Student: The target is AlkB, a bacterial alpha-ketoglutarate-dependent dioxygenase, and the starting design is a 67-residue minibinder.

Target sequence: MSRVRRLHLSDGAWVDHRSHWLSGHQVLFRQLADGLDWRQASRRMYDRVVDVPRLIARVPDDDRAPPVIAAMATVLSHHYGRPLFQVSANWYRDGRDSVAPHGDRVPHRADTLIAIVSLGHPRRLILRPVRRRVSTAPTSHAFDLGLGDLLVMGGTCQETWEHGVPKAAAAGPRISVIFRQGLPD

Starting design: MARRVLRFEVRSFRPDRRGKTTVRLVLEVDDGGGKFVIKFEVTEEELKELLKLFRRLRRKRKKRDKQ

Structure prediction before any mutation:
Amino acid sequence: MSRVRRLHLSDGAWVDHRSHWLSGHQVLFRQLADGLDWRQASRRMYDRVVDVPRLIARVPDDDRAPPVIAAMATVLSHHYGRPLFQVSANWYRDGRDSVAPHGDRVPHRADTLIAIVSLGHPRRLILRPVRRRVSTAPTSHAFDLGLGDLLVMGGTCQETWEHGVPKAAAAGPRISVIFRQGLPD
Amino acid sequence: MARRVLRFEVRSFRPDRRGKTTVRLVLEVDDGGGKFVIKFEVTEEELKELLKLFRRLRRKRKKRDKQ
């Protein structure tokens, strides 16, 4: 219910964070867990093939997906002035699932905007500058995201910062629903 | 198919950091399997635009609103 207060980062990056933006997150979690086509990718790492430590799915843009997805996409698209109708999901089954620090760069787009709605058990998202040189000042930001929380990363954030979800010793399951613009043509 | 029940609640008018009045809205979606609530604040101008977009969402099972 509170207004979003924008956190301004270096180089024209920014983050909006709103706790408890979506009520009903437990029901949505169940609907997505049961209804999406979840896959686990593999990746060559050194001298072996390992599973990427999380499940991923596309979220359909029609009536096969819960209607609240389209409602969220519409509200977010209006608020941020961008069509955020490319929707995917990550499922972190427990604390061993993770995603390494990265930026969601899109060629020829300097201002990529990503909106994340997090369902289920809170997990920490770490946001840090892309490594260019050693710094003695604290530069990382941490957000505990779950329970229907909203995080939006904008400006140059996907170019100049990276974000990840580190492994945790104990964590319940979490699904993040990610709203993106389509690829440029 | 899911039903949608939409309710708008005006709680209070609050000045933002620039003194502009905002209206709190509650969007409820009921798909028969669950109830979902999104709460957010808008200006009057934003409310008008949001309602236009929402009507397009409600009618487009076969055709997406593109742009």

What is the site like?

Tutor: It spans two target helices, one carrying Val27 and Gln31 and the other running from Pro67 to His79, plus the N-terminus and the loops around Trp21 and Asp63. All structures and binding effects here are computed estimates, untested by experiment.

Student: Each round alters the best design so far, the incumbent. What does R7E+K39E do to the starting binder?

Tutor: It is predicted to strengthen binding and becomes the incumbent. The start has no reliable placement on the target. Now Glu39, on the binder's third strand, forms a backbone hydrogen bond with target Trp21, while Glu7 makes no lasting contact. Reducing the binder's positive charge may help, but the two changes cannot be separated.

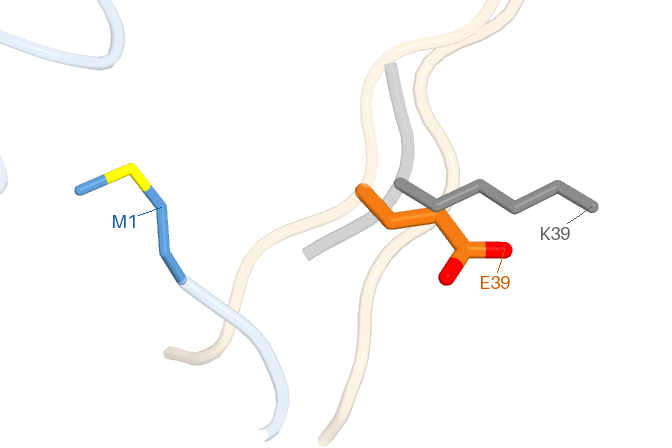
K39E beside target Met1, with the old side chain gray, the new one orange and target residues blue. These views use one predicted model apiece and draw its polar contacts as dashes; the discussion ignores those that don't recur across predictions.

Student: What about L25Y+L27A+E46L?

Tutor: Predicted binding is about the same, so the incumbent stays. On the second strand, Tyr25 rests on target Val68 and Ala71, where leucine only grazed Ala71, but Ala27 gives up Val68. In the binder's helix, Leu46 keeps target His78 and adds Thr74. The pose shifts, and gains and losses may cancel.

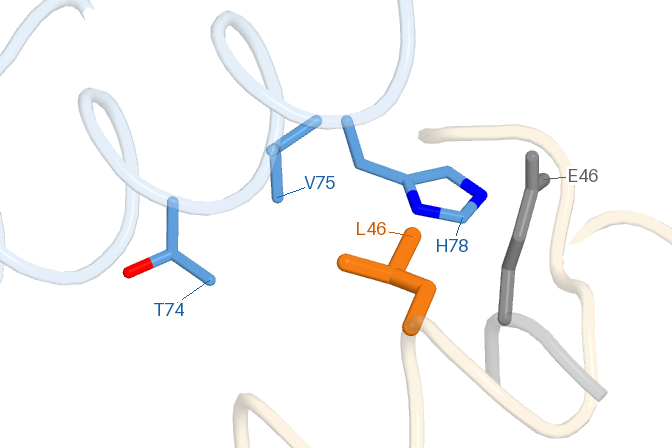
E46L with target Thr74, Val75 and His78, the old binder overlaid on the new pose.

Student: And I38M+E39I+F40V, along the third strand?

Tutor: That is far less likely to bind, by the model, and no convincing pose remains. Ile38 had packed against target Trp21 and Met72, Glu39 had bonded to Trp21, and Phe40 had covered Val75. Reshaping the hydrophobic side chains while removing the acid probably spoils the strand's fit.

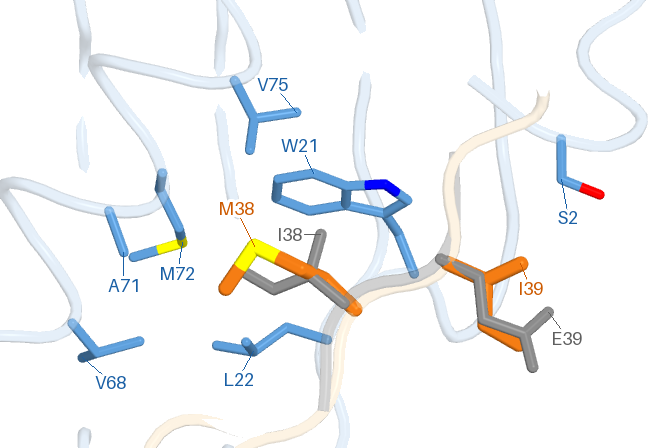
I38M+E39I near target Trp21, Leu22, Met72 and Val75.

Student: How does E41Y+R61D fare?

Tutor: It is predicted to weaken binding, leaving the placement uncertain. Glu41 only brushed target Met1, Arg3 and His79. The helix's Arg61 lay against target Pro67 and hydrogen-bonded to the backbone of Asp62, so an aspartate there might be too short, or repelled by that acidic loop.

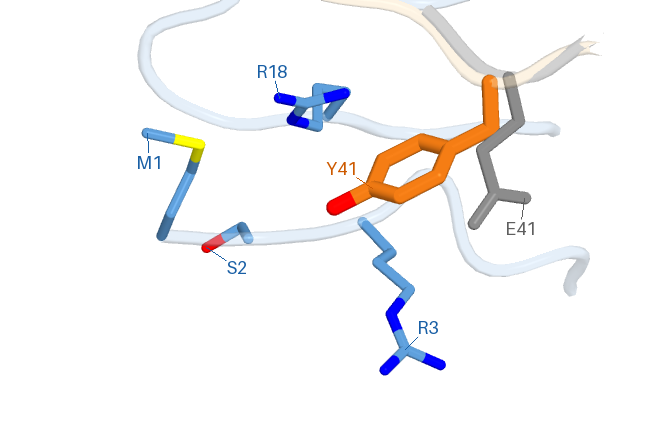
E41Y near target Met1, Ser2, Arg3 and Arg18.

Student: What happens with E39Q+R64F?

Tutor: Binding is expected to weaken, with no dependable pose. Before, Glu39 bonded to target Trp21 and binder Arg64 leaned on target Asp62. Glutamine keeps glutamate's shape but not its charge, and phenylalanine is a poor partner for an aspartate, so either lost charge could matter.

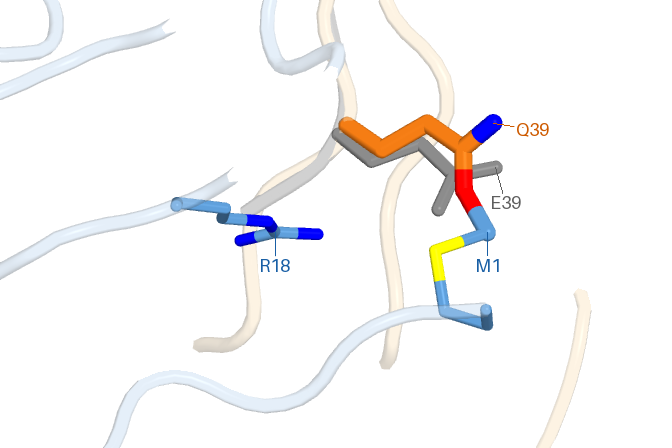
E39Q near target Met1 and Arg18.

Student: And E41N+L57I?

Tutor: The model makes this less likely to bind. Asn41 settles against target Ser2, but in the helix, Ile57 loses leucine's packing on target Ala70 and merely skims Thr74. Binder Leu27 and Phe54 also lose hydrophobic contacts, which new ones from binder Val29 and Asp31 apparently do not offset.

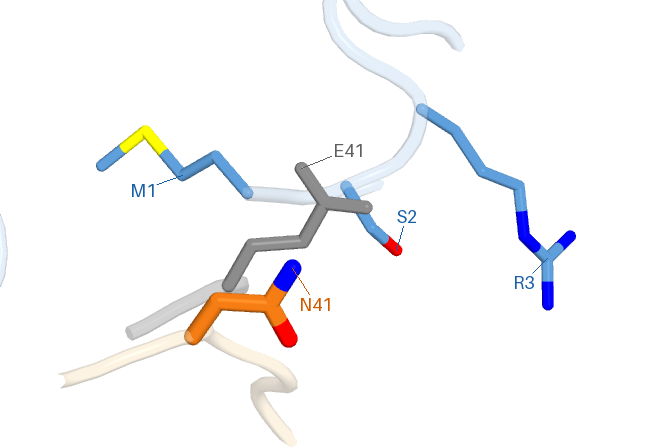
E41N beside target Met1, Ser2 and Arg3.

Student: What does D16Q+G33V do?

Tutor: The pair is predicted to weaken binding, and the binder has no settled position. Its loop residue Asp16 had no stable contact, whereas Gly33 made a backbone hydrogen bond with target Gln31. A branched valine may crowd that close approach.

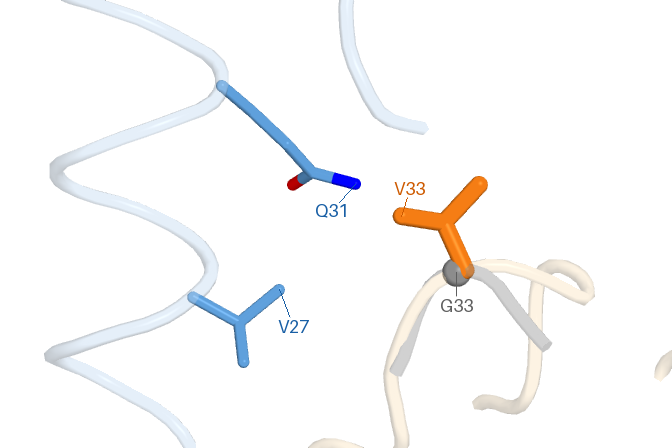
G33V near target Val27 and Gln31.

Student: How about E46L+L51E+Q67R?

Tutor: This is more likely to bind, by the model, and takes over as incumbent. Leu46 packs on target Thr74 and His78, where glutamate reached only His78, and binder Ile38 gains target Val75. Positions 51 and 67 stay off the interface. Leucine plausibly suits this partly nonpolar helix face, though it also featured in the neutral second round and is never tried alone.

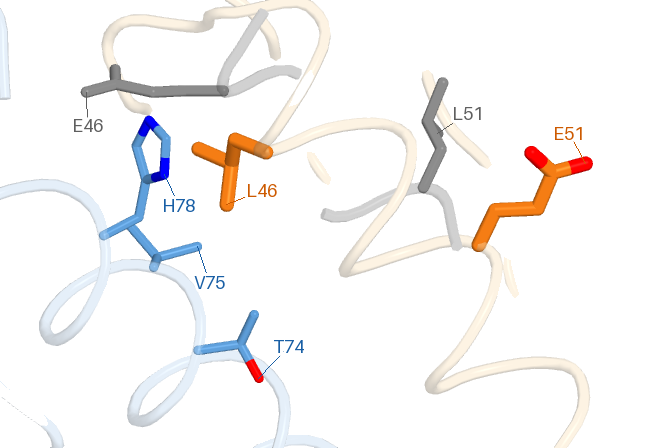
E46L+L51E with target Thr74, Val75 and His78, the old binder overlaid on the new pose.

Student: And I38D+L57M?

Tutor: Predicted binding weakens sharply, and no credible pose survives. Ile38 had nestled among target Trp21, Leu22, Met72 and Val75, while Leu57 lay on Pro67. Burying a charge in that hydrophobic patch is the likelier cause.

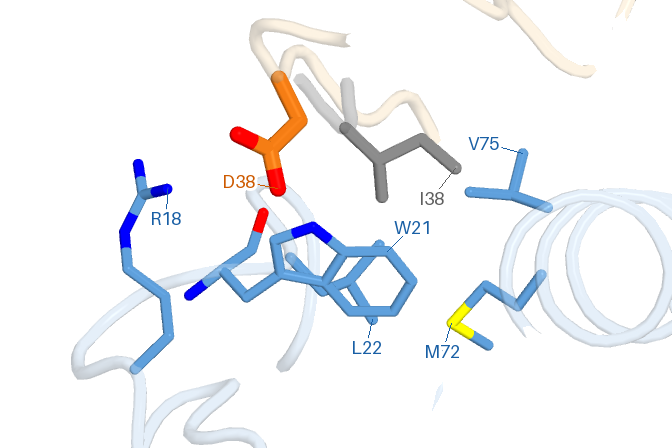
I38D among target Trp21, Leu22, Met72 and Val75, the variant overlaid on the earlier pose.

Student: What comes of R4I+G34F?

Tutor: It is much less likely to bind, by the model, which cannot place it reliably. Binder Arg4 had no persistent contact, and Gly34 just touched target Val27. There may be no room for a ring, or the turn into the third strand may need glycine's flexibility.

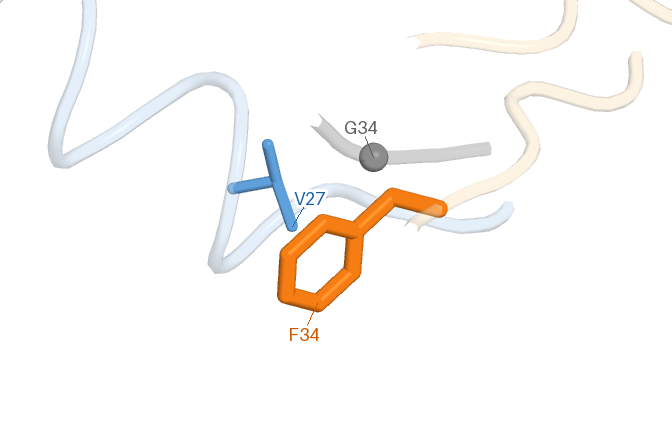
G34F beside target Val27.

Student: What about V37A+K60Q?

Tutor: These changes are predicted to strengthen binding, so both are kept. Ala37 loses valine's packing on target Ser23 but retains their backbone-to-backbone hydrogen bond, and binder Arg24 gains a bond to that serine. Perhaps the smaller side chain makes room. Gln60 lies against target Asp63, as lysine did.

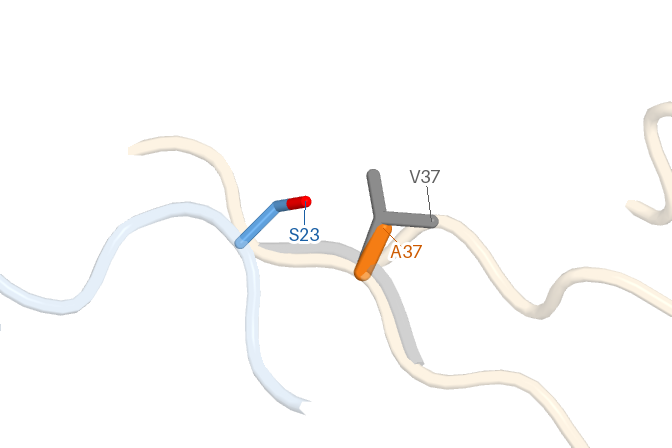
V37A beside target Ser23.

Student: And F36M+I38A?

Tutor: The prediction is weaker binding. Met36 keeps phenylalanine's contacts with target Gly24, Val27, Leu28 and Val68. Ala38 still touches target Trp21 and Leu22 but no longer reaches Met72 or Val75, suggesting an underfilled patch. Binder Gly33 also loses its bond to target Gln31.

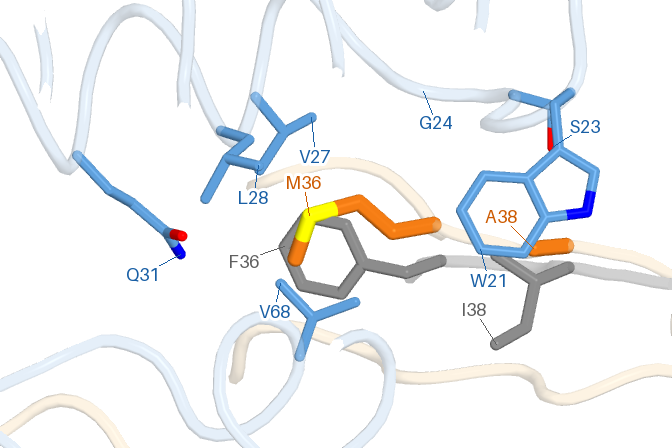
F36M+I38A near target Trp21, Gly24, Val27, Leu28 and Val68.

Student: How does E45L+E49D+F54P+R64K do, all in the helix?

Tutor: It is less likely to bind, by the model. Leu45 stays on target His78 and Asp49 gains a hydrogen bond to it, but Pro54 loses phenylalanine's contact with target Ala71 and may kink the helix. Lys64 trades a salt bridge with target Asp63 for bridges with Asp61 and Asp62, which brings it near the target's own positive Arg58 and Arg64.

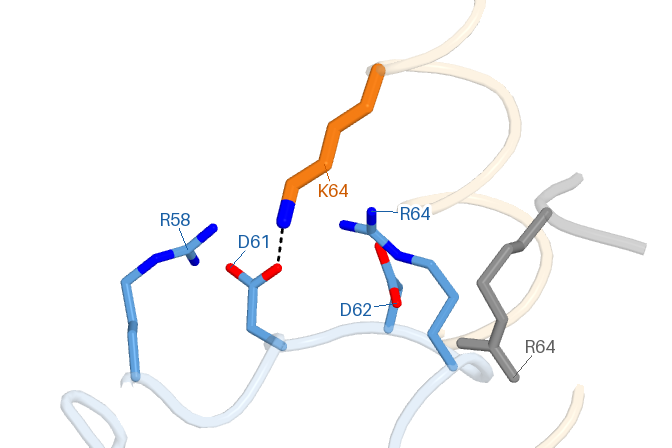
R64K among target Arg58, Asp61, Asp62 and Arg64, the old binder overlaid on the new pose.

Student: What does L46Y+L53V do?

Tutor: It is predicted to weaken binding greatly, and the pose moves. Leu46 had covered target Thr74, Val75 and His78, yet tyrosine hardly reaches His78. Position 53 slides from target Ala70 and Ala71 to Thr74. The two leucines seem better shaped for seating one helix against the other.

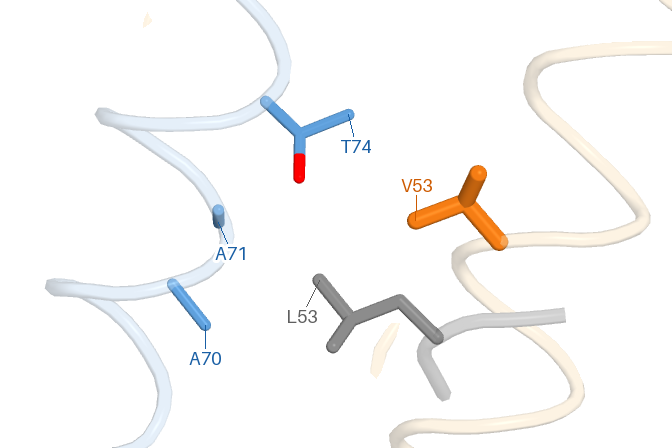
L53V near target Ala70, Ala71 and Thr74.

Student: And A2G+R4F+R17P+E49Q?

Tutor: Binding is predicted to strengthen, making this the incumbent. On the first strand, Phe4 packs on target Pro67, which arginine did not, while binder Leu6 loses that contact. Gln49 brushes target His78 as well as Thr74, and Gly2 and Pro17 remain clear of the target. An aromatic ring on proline is an appealing explanation, but nothing isolates it.

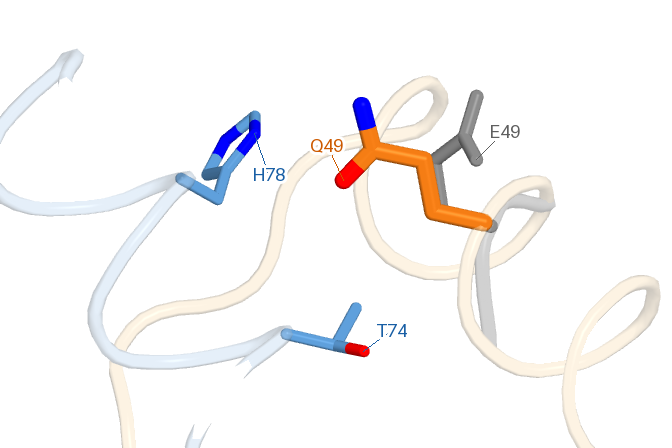
E49Q near target Thr74 and His78.

Student: What about G19K+D31V?

Tutor: By the model, that is less likely to bind. Neither binder loop position holds a target contact before or after, so the contacts do not explain it.

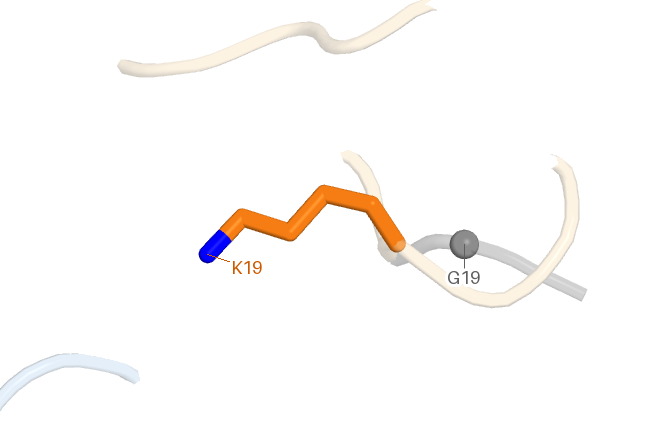
G19K, with no target residue close enough to draw.

Student: And I38Y+E39M+L46V+R56K?

Tutor: This is predicted to weaken binding severely, with no trustworthy pose. Tyrosine may overfill Ile38's patch. Methionine cannot make the salt bridges Glu39 has in the incumbent with target Arg3 and Arg18, and valine shortens Leu46's reach toward target Thr74, Val75 and His78. Arg56 only grazed target Asp61. Any of these changes could contribute.

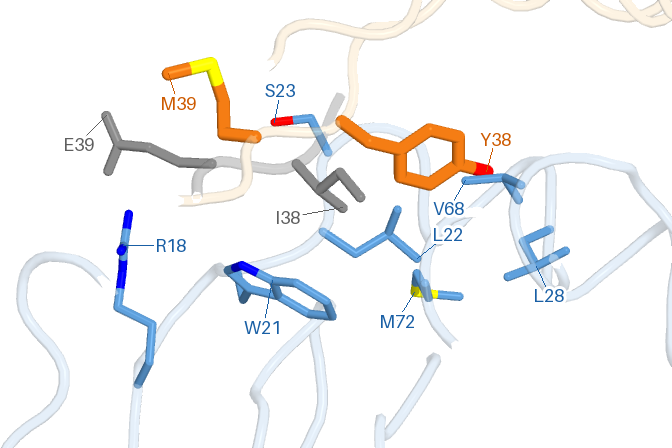
I38Y+E39M near target Arg18, Trp21, Leu22 and Met72, the variant overlaid on the earlier pose.

Student: Which design is best overall?

Tutor: The one carrying R7E+K39E, E46L+L51E+Q67R, V37A+K60Q and A2G+R4F+R17P+E49Q. It has a confidently modeled interface and is predicted to bind far better than the start.

Final design: MGRFVLEFEVRSFRPDPRGKTTVRLVLEVDDGGGKFAIEFEVTEELLKQLEKLFRRLRRQRKKRDKR

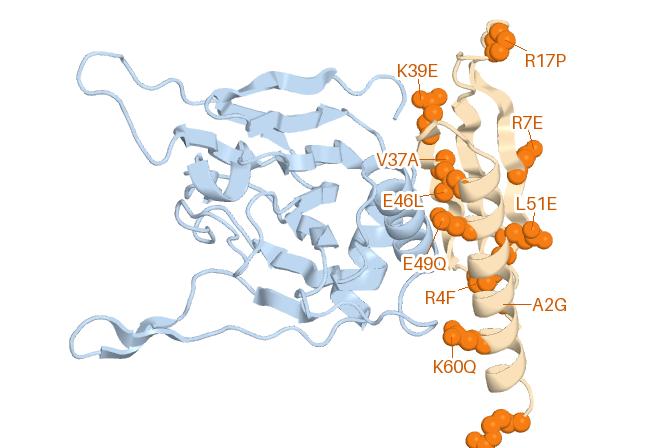
The final complex, with the target pale blue, the binder pale orange and side chains that differ from the start as orange spheres.

Student: So what does this target want from a binder?

Tutor: The predictions favor a strand and a helix working together. On the strand, they favor Ile38 filling the target's Trp21, Leu22, Met72 and Val75 patch, flanked by hydrophobic Phe36 and Phe40. Acidic Glu39 faces target Arg3 and Arg18, while small Gly33 and Ala37 make backbone bonds with target Gln31 and Ser23.

In the binder's helix, they favor leucines at 46, 50, 53 and 57, with Phe54, along the target's Pro67 to His78 face. Binder Phe4 and Leu27 also cover Pro67, and polar Gln60 and positive Arg64 meet target Asp63.

The predictions disfavor designs that charge, shrink or enlarge position 38, remove the acid at 39, add bulk at glycines 33 and 34, put proline in the helix, or replace its contacting leucines. Since the changes always come in groups, each preference remains an inference.